# Editing an antibody Fv against a bacterial OmpA-like domain

The starting design was an antibody Fv, modelled against a bacterial OmpA-like domain-containing protein. Every structure and binding effect here is a computational best guess, never a measurement.

Target: MKSVYEFARFLTNDLKEVAETLKAIPELRLRIVGHTDSTGTEEYNEKLSLERAEAVRNYLISEFGIAGTMLETEGKGEAEPMSDNSTPEGRAANRRVEFIKI

Starting design, numbered sequentially along each chain: VH: QVQLVQSGAEVKKPGASVKVSCKASGYTFTDYGISWVRQAPGQGIEWMGWINPRTDFTNYAQKVQGRVTMTTDRSTSTAYMDLRSLRSDDTAVYYCARDEYDYSGKYLFLLPLAVWGQGTTVTVSS VL: DVVMTQSPLSLPVTLGQPASISCRSSQSLLYRDGYIYLNWFQQRPGQSPRRLIYKGSVRASGVPDRFSGSGSGTDFTLKISRVEAEDVGFYYCMQDLQYPLTFGGGTKVEIK

The two are predicted to dock like this:
Amino acid sequence: MKSVYEFARFLTNDLKEVAETLKAIPELRLRIVGHTDSTGTEEYNEKLSLERAEAVRNYLISEFGIAGTMLETEGKGEAEPMSDNSTPEGRAANRRVEFIKI
Amino acid sequence: QVQLVQSGAEVKKPGASVKVSCKASGYTFTDYGISWVRQAPGQGIEWMGWINPRTDFTNYAQKVQGRVTMTTDRSTSTAYMDLRSLRSDDTAVYYCARDEYDYSGKYLFLLPLAVWGQGTTVTVSS
Amino acid sequence: DVVMTQSPLSLPVTLGQPASISCRSSQSLLYRDGYIYLNWFQQRPGQSPRRLIYKGSVRASGVPDRFSGSGSGTDFTLKISRVEAEDVGFYYCMQDLQYPLTFGGGTKVEIK
């Protein structure tokens, strides 16, 4: 199981773009929504998805100097898949974060 | 012990540039962001910007955007602030200051400006 | 930007007596996470600033308990319960709710 810090670090290029947008639009606020694939229990996956969202928030703060007050977090666990959990590729696609304007 | 040691005082003419250095010791240089602030005579303290020494990613205050470049040299654990097109109202003491984290709560809380350099006086006069 | 206003500009004090410094922000520094994004810094003559208080009321490590911070929303106070000679210098409030970080104009504390 990958650490939540390693998850955020592998997203660095995408998070750089998010950080640049937040810098350009100081009034912007984002909710970071974490997701998992369907492996593991629903309870485990809900906690893991929240931990991933929090790791992404912390990475934006520490690596890109974003004020934490611009960012909220939420975990959806496995409840909202975007792809087929029966394949390795589908599970990889489901292991993601989304940014929602708020 | 964590320490930030800055370069010496500078006297410049309007239109020139200045580059202030900030050498860090006592910690892992790439693990903490560094801000630059300045304090003009008889004025308050003004935040100028921030740099991540791991990546050289920067945030600049709008007032100095376009005139400032912040860089690092990881091999010497040194941060730099280069301010161009100097004006008399750039006369100030310039400080580097390091972030810190507060682990006392449930989530990590970033404390900016936790450790300060000794300051570098820059005087801009015609 | 968040505007920070300090008063008084100058505060002559008697050794051993209390001192009180006010800071007002142009918007609330209490965020929905329950934290107050207000800091107090001390700058002794000829020295760099150092943090005294963060989160509105939490003393930084090594800061004597004669320093306390209070307030919420937009009105904040730094108190020194019994002023000592080493407390001479400038005091600044600062908000870290958002960038740019902004400071109050400062208060000079001196012994009369």
């Amino acid at each position: 199981m990958k650490s939540v810090y390693e998850f955020a670090r592998f997203l660095t290029n995408d998070l750089k773009e998010v950080a640049e947008t937040l810098k350009a639009i100081p009034e912007l606020r984002l909710r970071i929504v974490g997701h998992t694939d369907s492996t593991g229990t629903e309870e485990y996956n809900e906690k893991l998805s929240l931990e991933r969202a929090e790791a992404v928030r912390n990475y934006l703060i520490s690596e890109f100097g974003i004020a934490g007050t611009m960012l909220e977090t939420e975990g959806k666990g496995e409840a909202e898949p975007m792809s087929d959990n029966s394949t390795p590729e589908g599970r990889a696609a489901n292991r993601r974060v989304e940014f929602i304007k708020i | 012990q964590v320490q930030l040691v800055q370069s010496g005082a500078e006297v410049k003419k309007p239109g020139a540039s200045v580059k202030v250095s900030c050498k860090a010791s006592g910690y892992t240089f790439t693990d903490y962001g560094i801000s630059w602030v300045r304090q003009a005579p008889g004025q308050g303290i003004e935040w100028m910007g921030w740099i991540n020494p791991r990546t050289d990613f920067t945030n600049y205050a709008q007032k100095v955007q376009g005139r400032v470049t912040m860089t690092t040299d990881r091999s010497t654990s040194t941060a730099y602030m280069d301010l161009r097109s100097l004006r008399s109202d750039d006369t100030a003491v310039y400080y580097c200051a390091r972030d810190e984290y507060d682990y006392s709560g449930k989530y990590l809380f970033l404390l900016p400006l936790a450790v300060w350099g000794q300051g570098t006086t820059v005087t801009v006069s015609s | 930007d968040v505007v920070m206003t300090q008063s008084p500009l100058s505060l002559p004090v008697t050794l051993g007596q209390p001192a009180s410094i006010s800071c007002r922000s142009s918007q609330s520094l209490l965020y929905r996470d329950g934290y107050i994004y207000l800091n107090w810094f001390q700058q002794r003559p000829g020295q760099s600033p150092r943090r005294l208080i963060y989160k509105g009321s939490v003393r930084a490590s090594g800061v004597p308990d004669r320093f306390s911070g209070s307030g919420s929303g937009t009105d904040f106070t730094l108190k020194i319960s019994r002023v000592e000679a080493e407390d001479v210098g400038f005091y600044y409030c600062m908000q870290d709710l958002q960038y740019p970080l902004t400071f109050g104009g400062g208060t000079k504390v001196e012994i009369k």

CDR-H2 sat against the end of a target helix, where VH Asn52 and Arg54 met Glu63, while VH Phe57 reached a second helix. CDR-H3 lay along the first helix, from target Glu54 to Ser62. The VL loops covered target Ala67, Thr69 and Glu72.

## 1. VH 54 and 59, VL 37

With lysine in place of VH Arg54 and proline in place of both VH Asn59 and VL Tyr37, computed binding went far down. No reliable pose emerged. Arg54 had formed a salt bridge with target Glu63, Asn59 had hydrogen-bonded to the backbone of Phe64 and Gly65, and Tyr37 had rested on Thr69. Proline cannot donate hydrogen bonds and restricts a loop, but no edit was isolated.

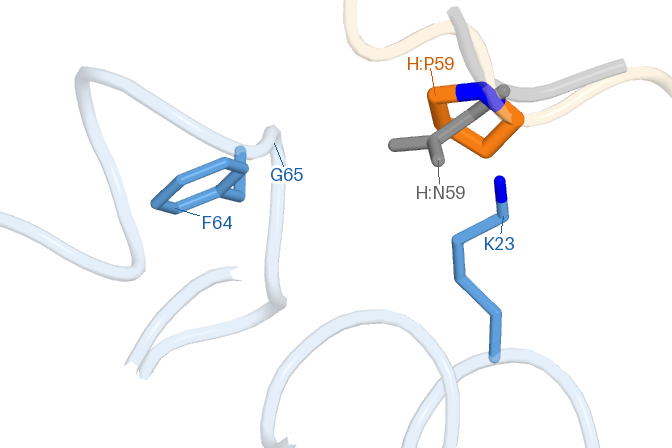
Proline (orange) in place of VH Asn59 (gray), laid onto the earlier pose by target Lys23, Phe64 and Gly65 (blue). In every panel, a dashed line is a polar contact in that particular model; the text counts only contacts that most of the models share.

## 2. VH 100, 107 and 108

Aspartate in place of both VH Glu100 and Tyr107, with glycine in place of VH Leu108, scored far below the running best. The pose became uncertain. Tyr107 had leaned on target Glu54, which might repel aspartate. Leu108 had only grazed Asn58, and Glu100 had no lasting contact.

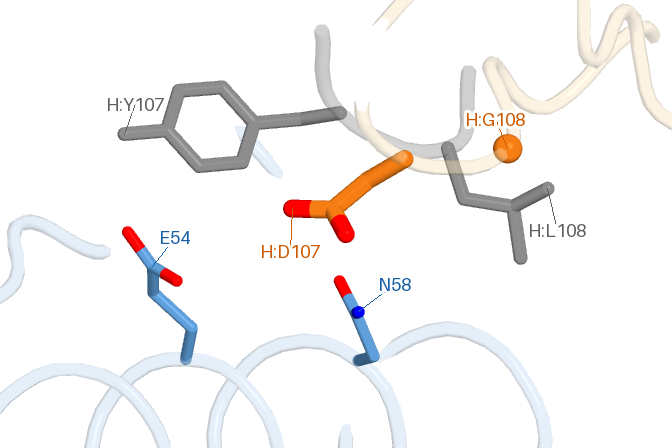
VH Asp107 and Gly108, overlaid on the earlier pose near target Glu54 and Asn58.

## 3. VH 57 and 58, VL 99

Valine in place of VH Phe57, phenylalanine in place of VH Thr58 and lysine in place of VL Tyr99 sent computed binding sharply down. The complex could not be placed reliably. Phe57 had covered target Lys16, Glu20 and Phe64, Thr58's backbone had bonded to Lys23, and Tyr99 had touched Ala67. Any of these might have suffered.

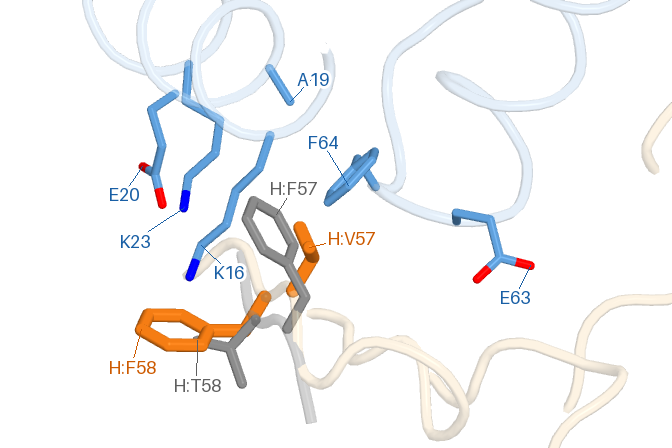
VH Val57 and Phe58 on the earlier pose, by target Lys16, Glu20, Lys23 and Phe64.

## 4. VH 57 and 58, VL 31

The next variant, with isoleucine in place of VH Phe57, serine in place of VH Thr58 and alanine in place of VL Tyr31, scored far below the running best. It had no trustworthy pose. Two rings were gone, including Tyr31's, which had lain against target Thr69 while its side chain could also hydrogen-bond to that residue's backbone.

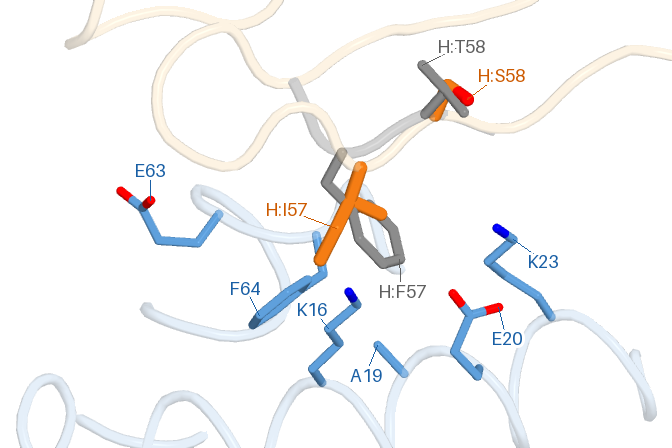
VH Ile57 and Ser58 on the earlier pose, by target Lys16, Glu20, Lys23 and Phe64.

## 5. VH 55 and 101, VL 31

Computed binding fell steeply with isoleucine in place of VH Thr55, threonine in place of VH Tyr101 and tryptophan in place of VL Tyr31. The docking was unresolved. Thr55 had brushed target Glu63, and Tyr101 had covered Ser62. Less bulk there, or more beside Thr69, could have mattered.

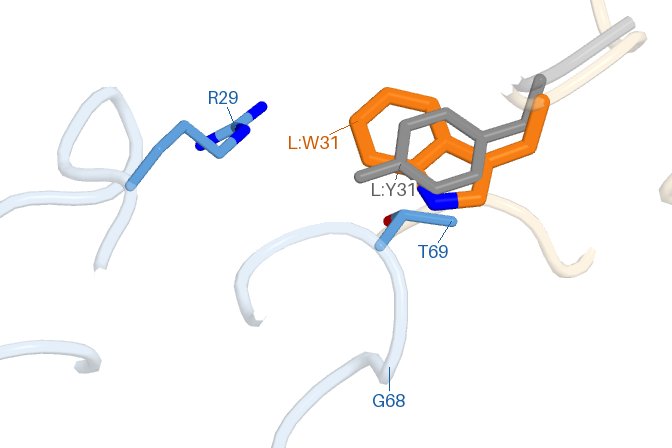
VL Trp31 on the earlier pose, near target Arg29, Gly68 and Thr69.

## 6. VH 101 and 107, VL 31

Phenylalanine in place of both VH Tyr101 and VL Tyr31, with leucine in place of VH Tyr107, scored above the start and became the running best. The rings still met target Ser62 and Thr69, although the hydrogen bond to Thr69 was lost. Leu107 touched Arg57 as well as Glu54, and VH Leu108 gained a backbone hydrogen bond to Arg57. CDR-H3 may have seated better, though the three edits share the credit.

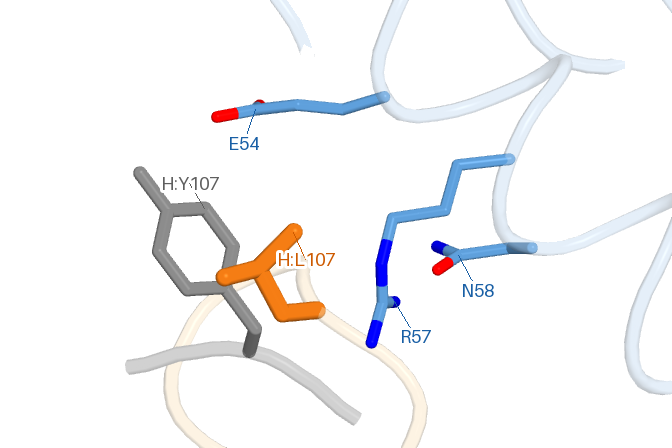
Leucine in place of VH Tyr107, beside target Glu54, Arg57 and Asn58.

## 7. VH 54 and 59, VL 32

Threonine in place of VH Arg54, glutamine in place of VH Asn59 and tyrosine in place of VL Arg32 drove computed binding far down. No dependable pose remained. The arginines had paired with target Glu63 and Glu72, so losing both salt bridges is a plausible cause. Asn59's bond to Phe64 was also at stake.

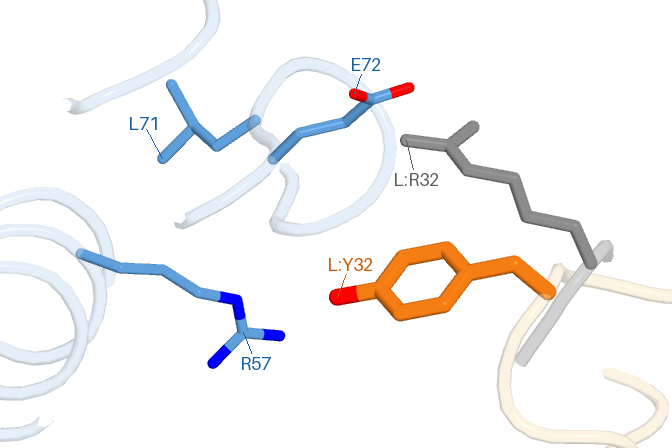
VL Tyr32 on the earlier pose, near target Arg57, Leu71 and Glu72.

## 8. VL 31

Aspartate in place of VL Phe31 scored far below the running best. The model could not settle on a pose. A short, charged group probably could not replace a ring lying on target Thr69.

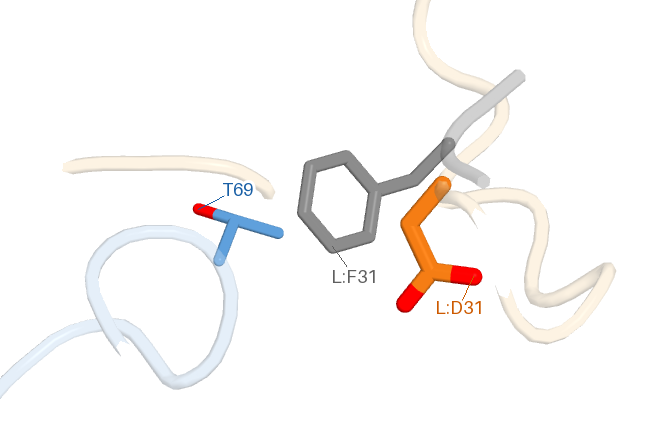
VL Asp31 on the earlier pose, beside target Thr69.

## 9. VH 55

With asparagine in place of VH Thr55, computed binding went up, and the edit was kept. Threonine had hardly reached target Glu63, whereas asparagine hydrogen-bonded to its backbone. Carbonyls at a helix end often lack partners, which probably suited the amide.

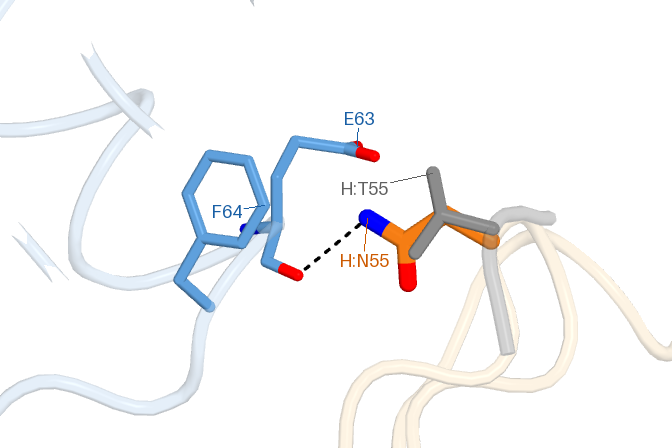
Asparagine in place of VH Thr55, by target Glu63 and Phe64.

## 10. VH 108

Serine in place of VH Leu108 took computed binding far down. Leucine had nestled against target Asn58 and Ile61, with a backbone bond to Arg57. Serine merely skimmed Asn58, suggesting that the larger side chain had held the backbone in position. A new contact between VH Phe57 and target Lys23 did not compensate.

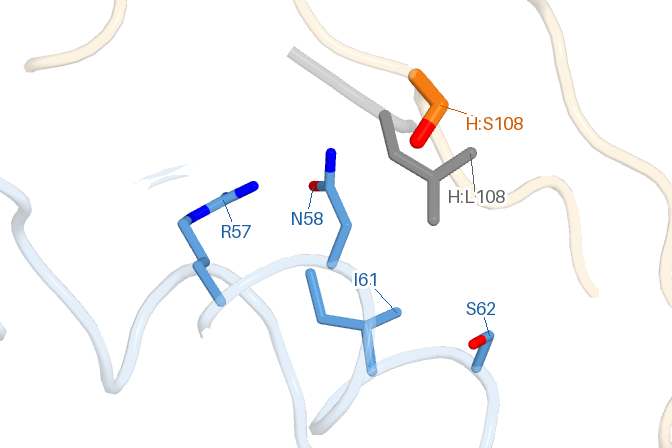
Serine in place of VH Leu108, by target Arg57, Asn58 and Ile61.

## 11. VL 31

Histidine in place of VL Phe31 scored above the running best and replaced it. This polar ring stayed against target Thr69 and restored the hydrogen bond to its backbone. Farther away, VH Lys106 gained a salt bridge with Glu51, and the backbones of VH Lys106 and Leu108 bonded to Asn58. The benefit may therefore have been partly indirect.

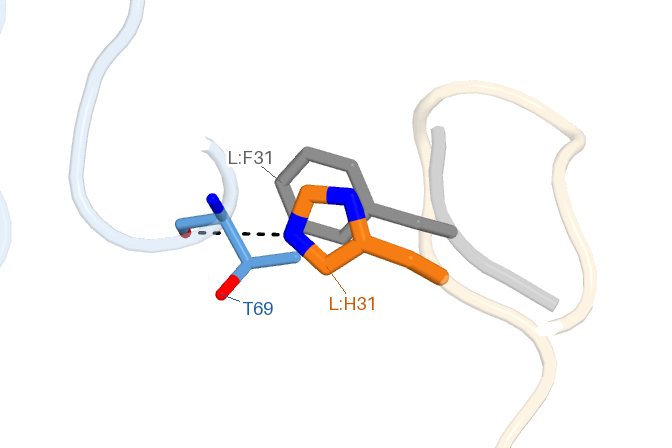
Histidine in place of VL Phe31, beside target Thr69.

## 12. VH 100

Aspartate in place of VH Glu100 left computed binding about level and was not kept. Neither acid held a contact with the target. This hints that the other edits caused the drop in variant 2.

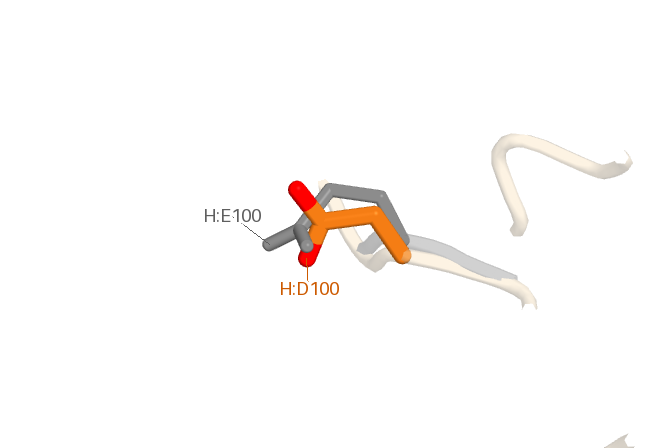
Aspartate in place of VH Glu100, with no target residue close enough to draw.

## 13. VH 57

Computed binding went far down with leucine in place of VH Phe57. The pose lost its certainty. Together with the valine and isoleucine variants, this suggests that spanning target Lys16, Glu20 and Phe64 took a broad ring, and that hydrophobicity alone was insufficient.

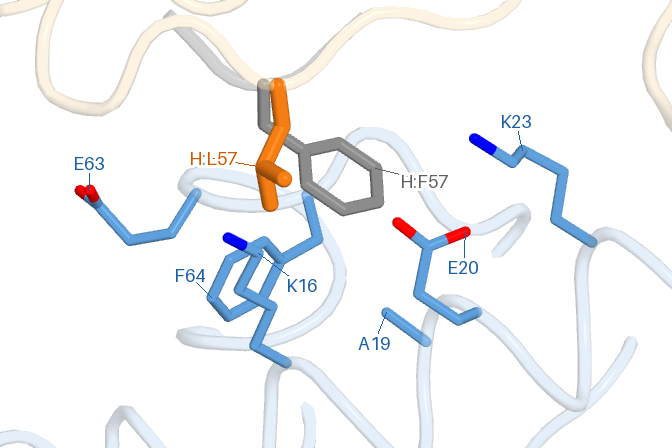
VH Leu57 on the earlier pose, by target Lys16, Glu20 and Phe64.

## 14. VL 99

Tryptophan in place of VL Tyr99 scored far below the running best. Tyrosine had rested on target Ala67, but tryptophan found no stable partner. The pose shifted, and VH Leu110 left Ile61. Why it moved is unclear.

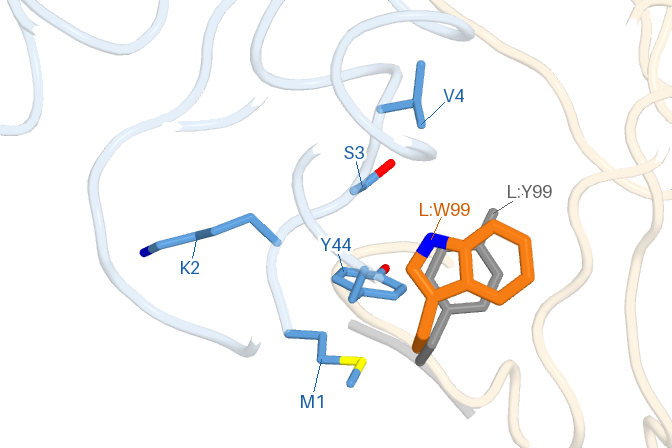
Tryptophan in place of VL Tyr99, with the old binder laid onto the new pose near target Met1, Lys2, Ser3, Val4 and Tyr44.

## 15. VL 98

Glutamate in place of VL Gln98 lowered computed binding greatly. No credible pose was found. Glutamine had only brushed target Arg29, which an acid might be expected to attract, so the contacts leave this unexplained.

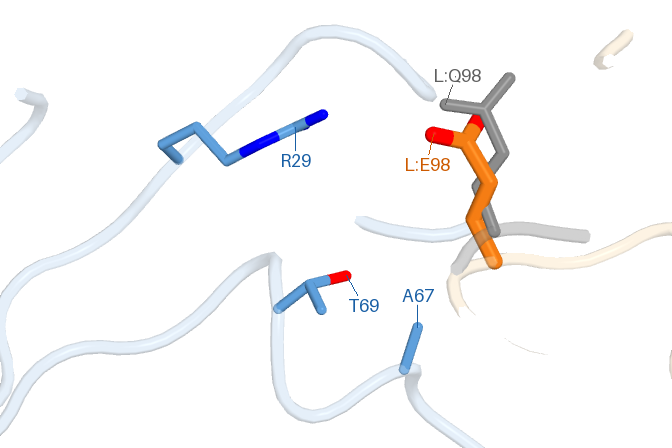
VL Glu98 on the earlier pose, near target Arg29, Ala67 and Thr69.

## 16. VH 102, VL 30 and 99

Glutamate in place of VH Asp102, glutamine in place of VL Leu30 and tryptophan in place of VL Tyr99 raised computed binding, and all three were carried forward. Trp99 traded the contact with target Ala67 for a hydrogen bond to Gly65's backbone, and VH Asn52 gained one to Ser62's. Meanwhile, VH Leu108 left Ile61 and VL His31 lost its bond to Thr69.

Positions 102 and 30 made no lasting target contact before or after. Since tryptophan alone had scored far lower, they may have helped the loops accommodate it.

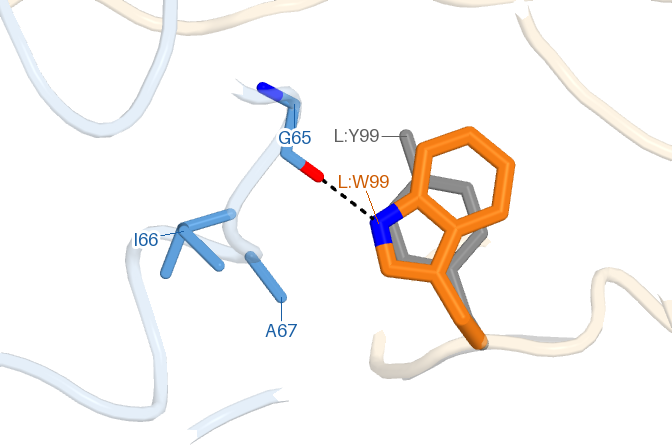
Tryptophan in place of VL Tyr99, by target Gly65, Ile66 and Ala67.

## 17. VH 107

Lysine in place of VH Leu107 scored far below the running best. Leucine had lain across target Glu54 and Arg57, whereas lysine brought a positive charge close to Arg57. Repulsion probably outweighed contacts gained elsewhere, including VL His31's restored bond to Thr69.

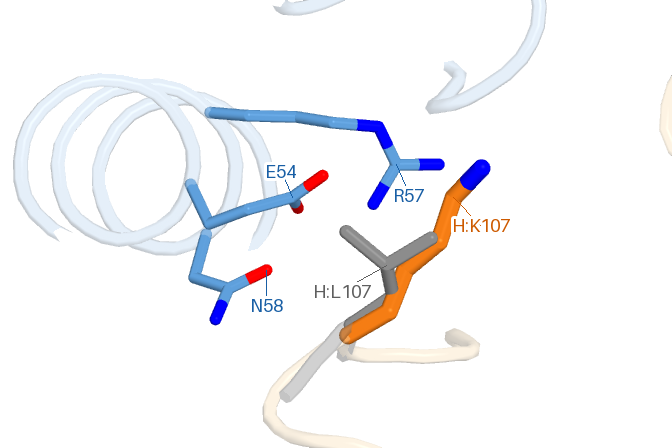
Lysine in place of VH Leu107, beside target Glu54, Arg57 and Asn58.

## What the predictions favor

Variant 16 was the best overall, with a confidently modelled interface and computed binding far above the start. It carried VH Asn55, Phe101, Glu102 and Leu107, and VL Gln30, His31 and Trp99.

Its sequence: VH: QVQLVQSGAEVKKPGASVKVSCKASGYTFTDYGISWVRQAPGQGIEWMGWINPRNDFTNYAQKVQGRVTMTTDRSTSTAYMDLRSLRSDDTAVYYCARDEFEYSGKLLFLLPLAVWGQGTTVTVSS VL: DVVMTQSPLSLPVTLGQPASISCRSSQSLQHRDGYIYLNWFQQRPGQSPRRLIYKGSVRASGVPDRFSGSGSGTDFTLKISRVEAEDVGFYYCMQDLQWPLTFGGGTKVEIK

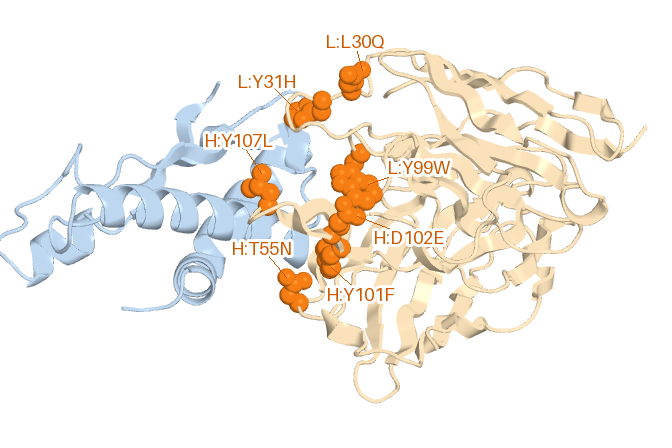
The final complex, with the target pale blue, the binder pale orange and side chains changed from the start as orange spheres.

The predictions favored amides at VH 52 and 55 for the target backbone at Ser62 and Glu63, and an aromatic ring at VH 57 over Lys16, Glu20 and Phe64. Along the target helix, they favored nonpolar side chains at VH 101, 107, 108 and 110. Over target Thr69, a modest ring at VL 31 suited, preferably histidine. The best design also paired VH Arg54, VH Lys106 and VL Arg32 with target Glu63, Glu51 and Glu72, though none was tested alone.

The predictions argued against shrinking VH 57 or 108, putting a charge at VH 107, or placing an acid at VL 31 or 98. Tryptophan at VL 99 was favored only in company with VH Glu102 and VL Gln30.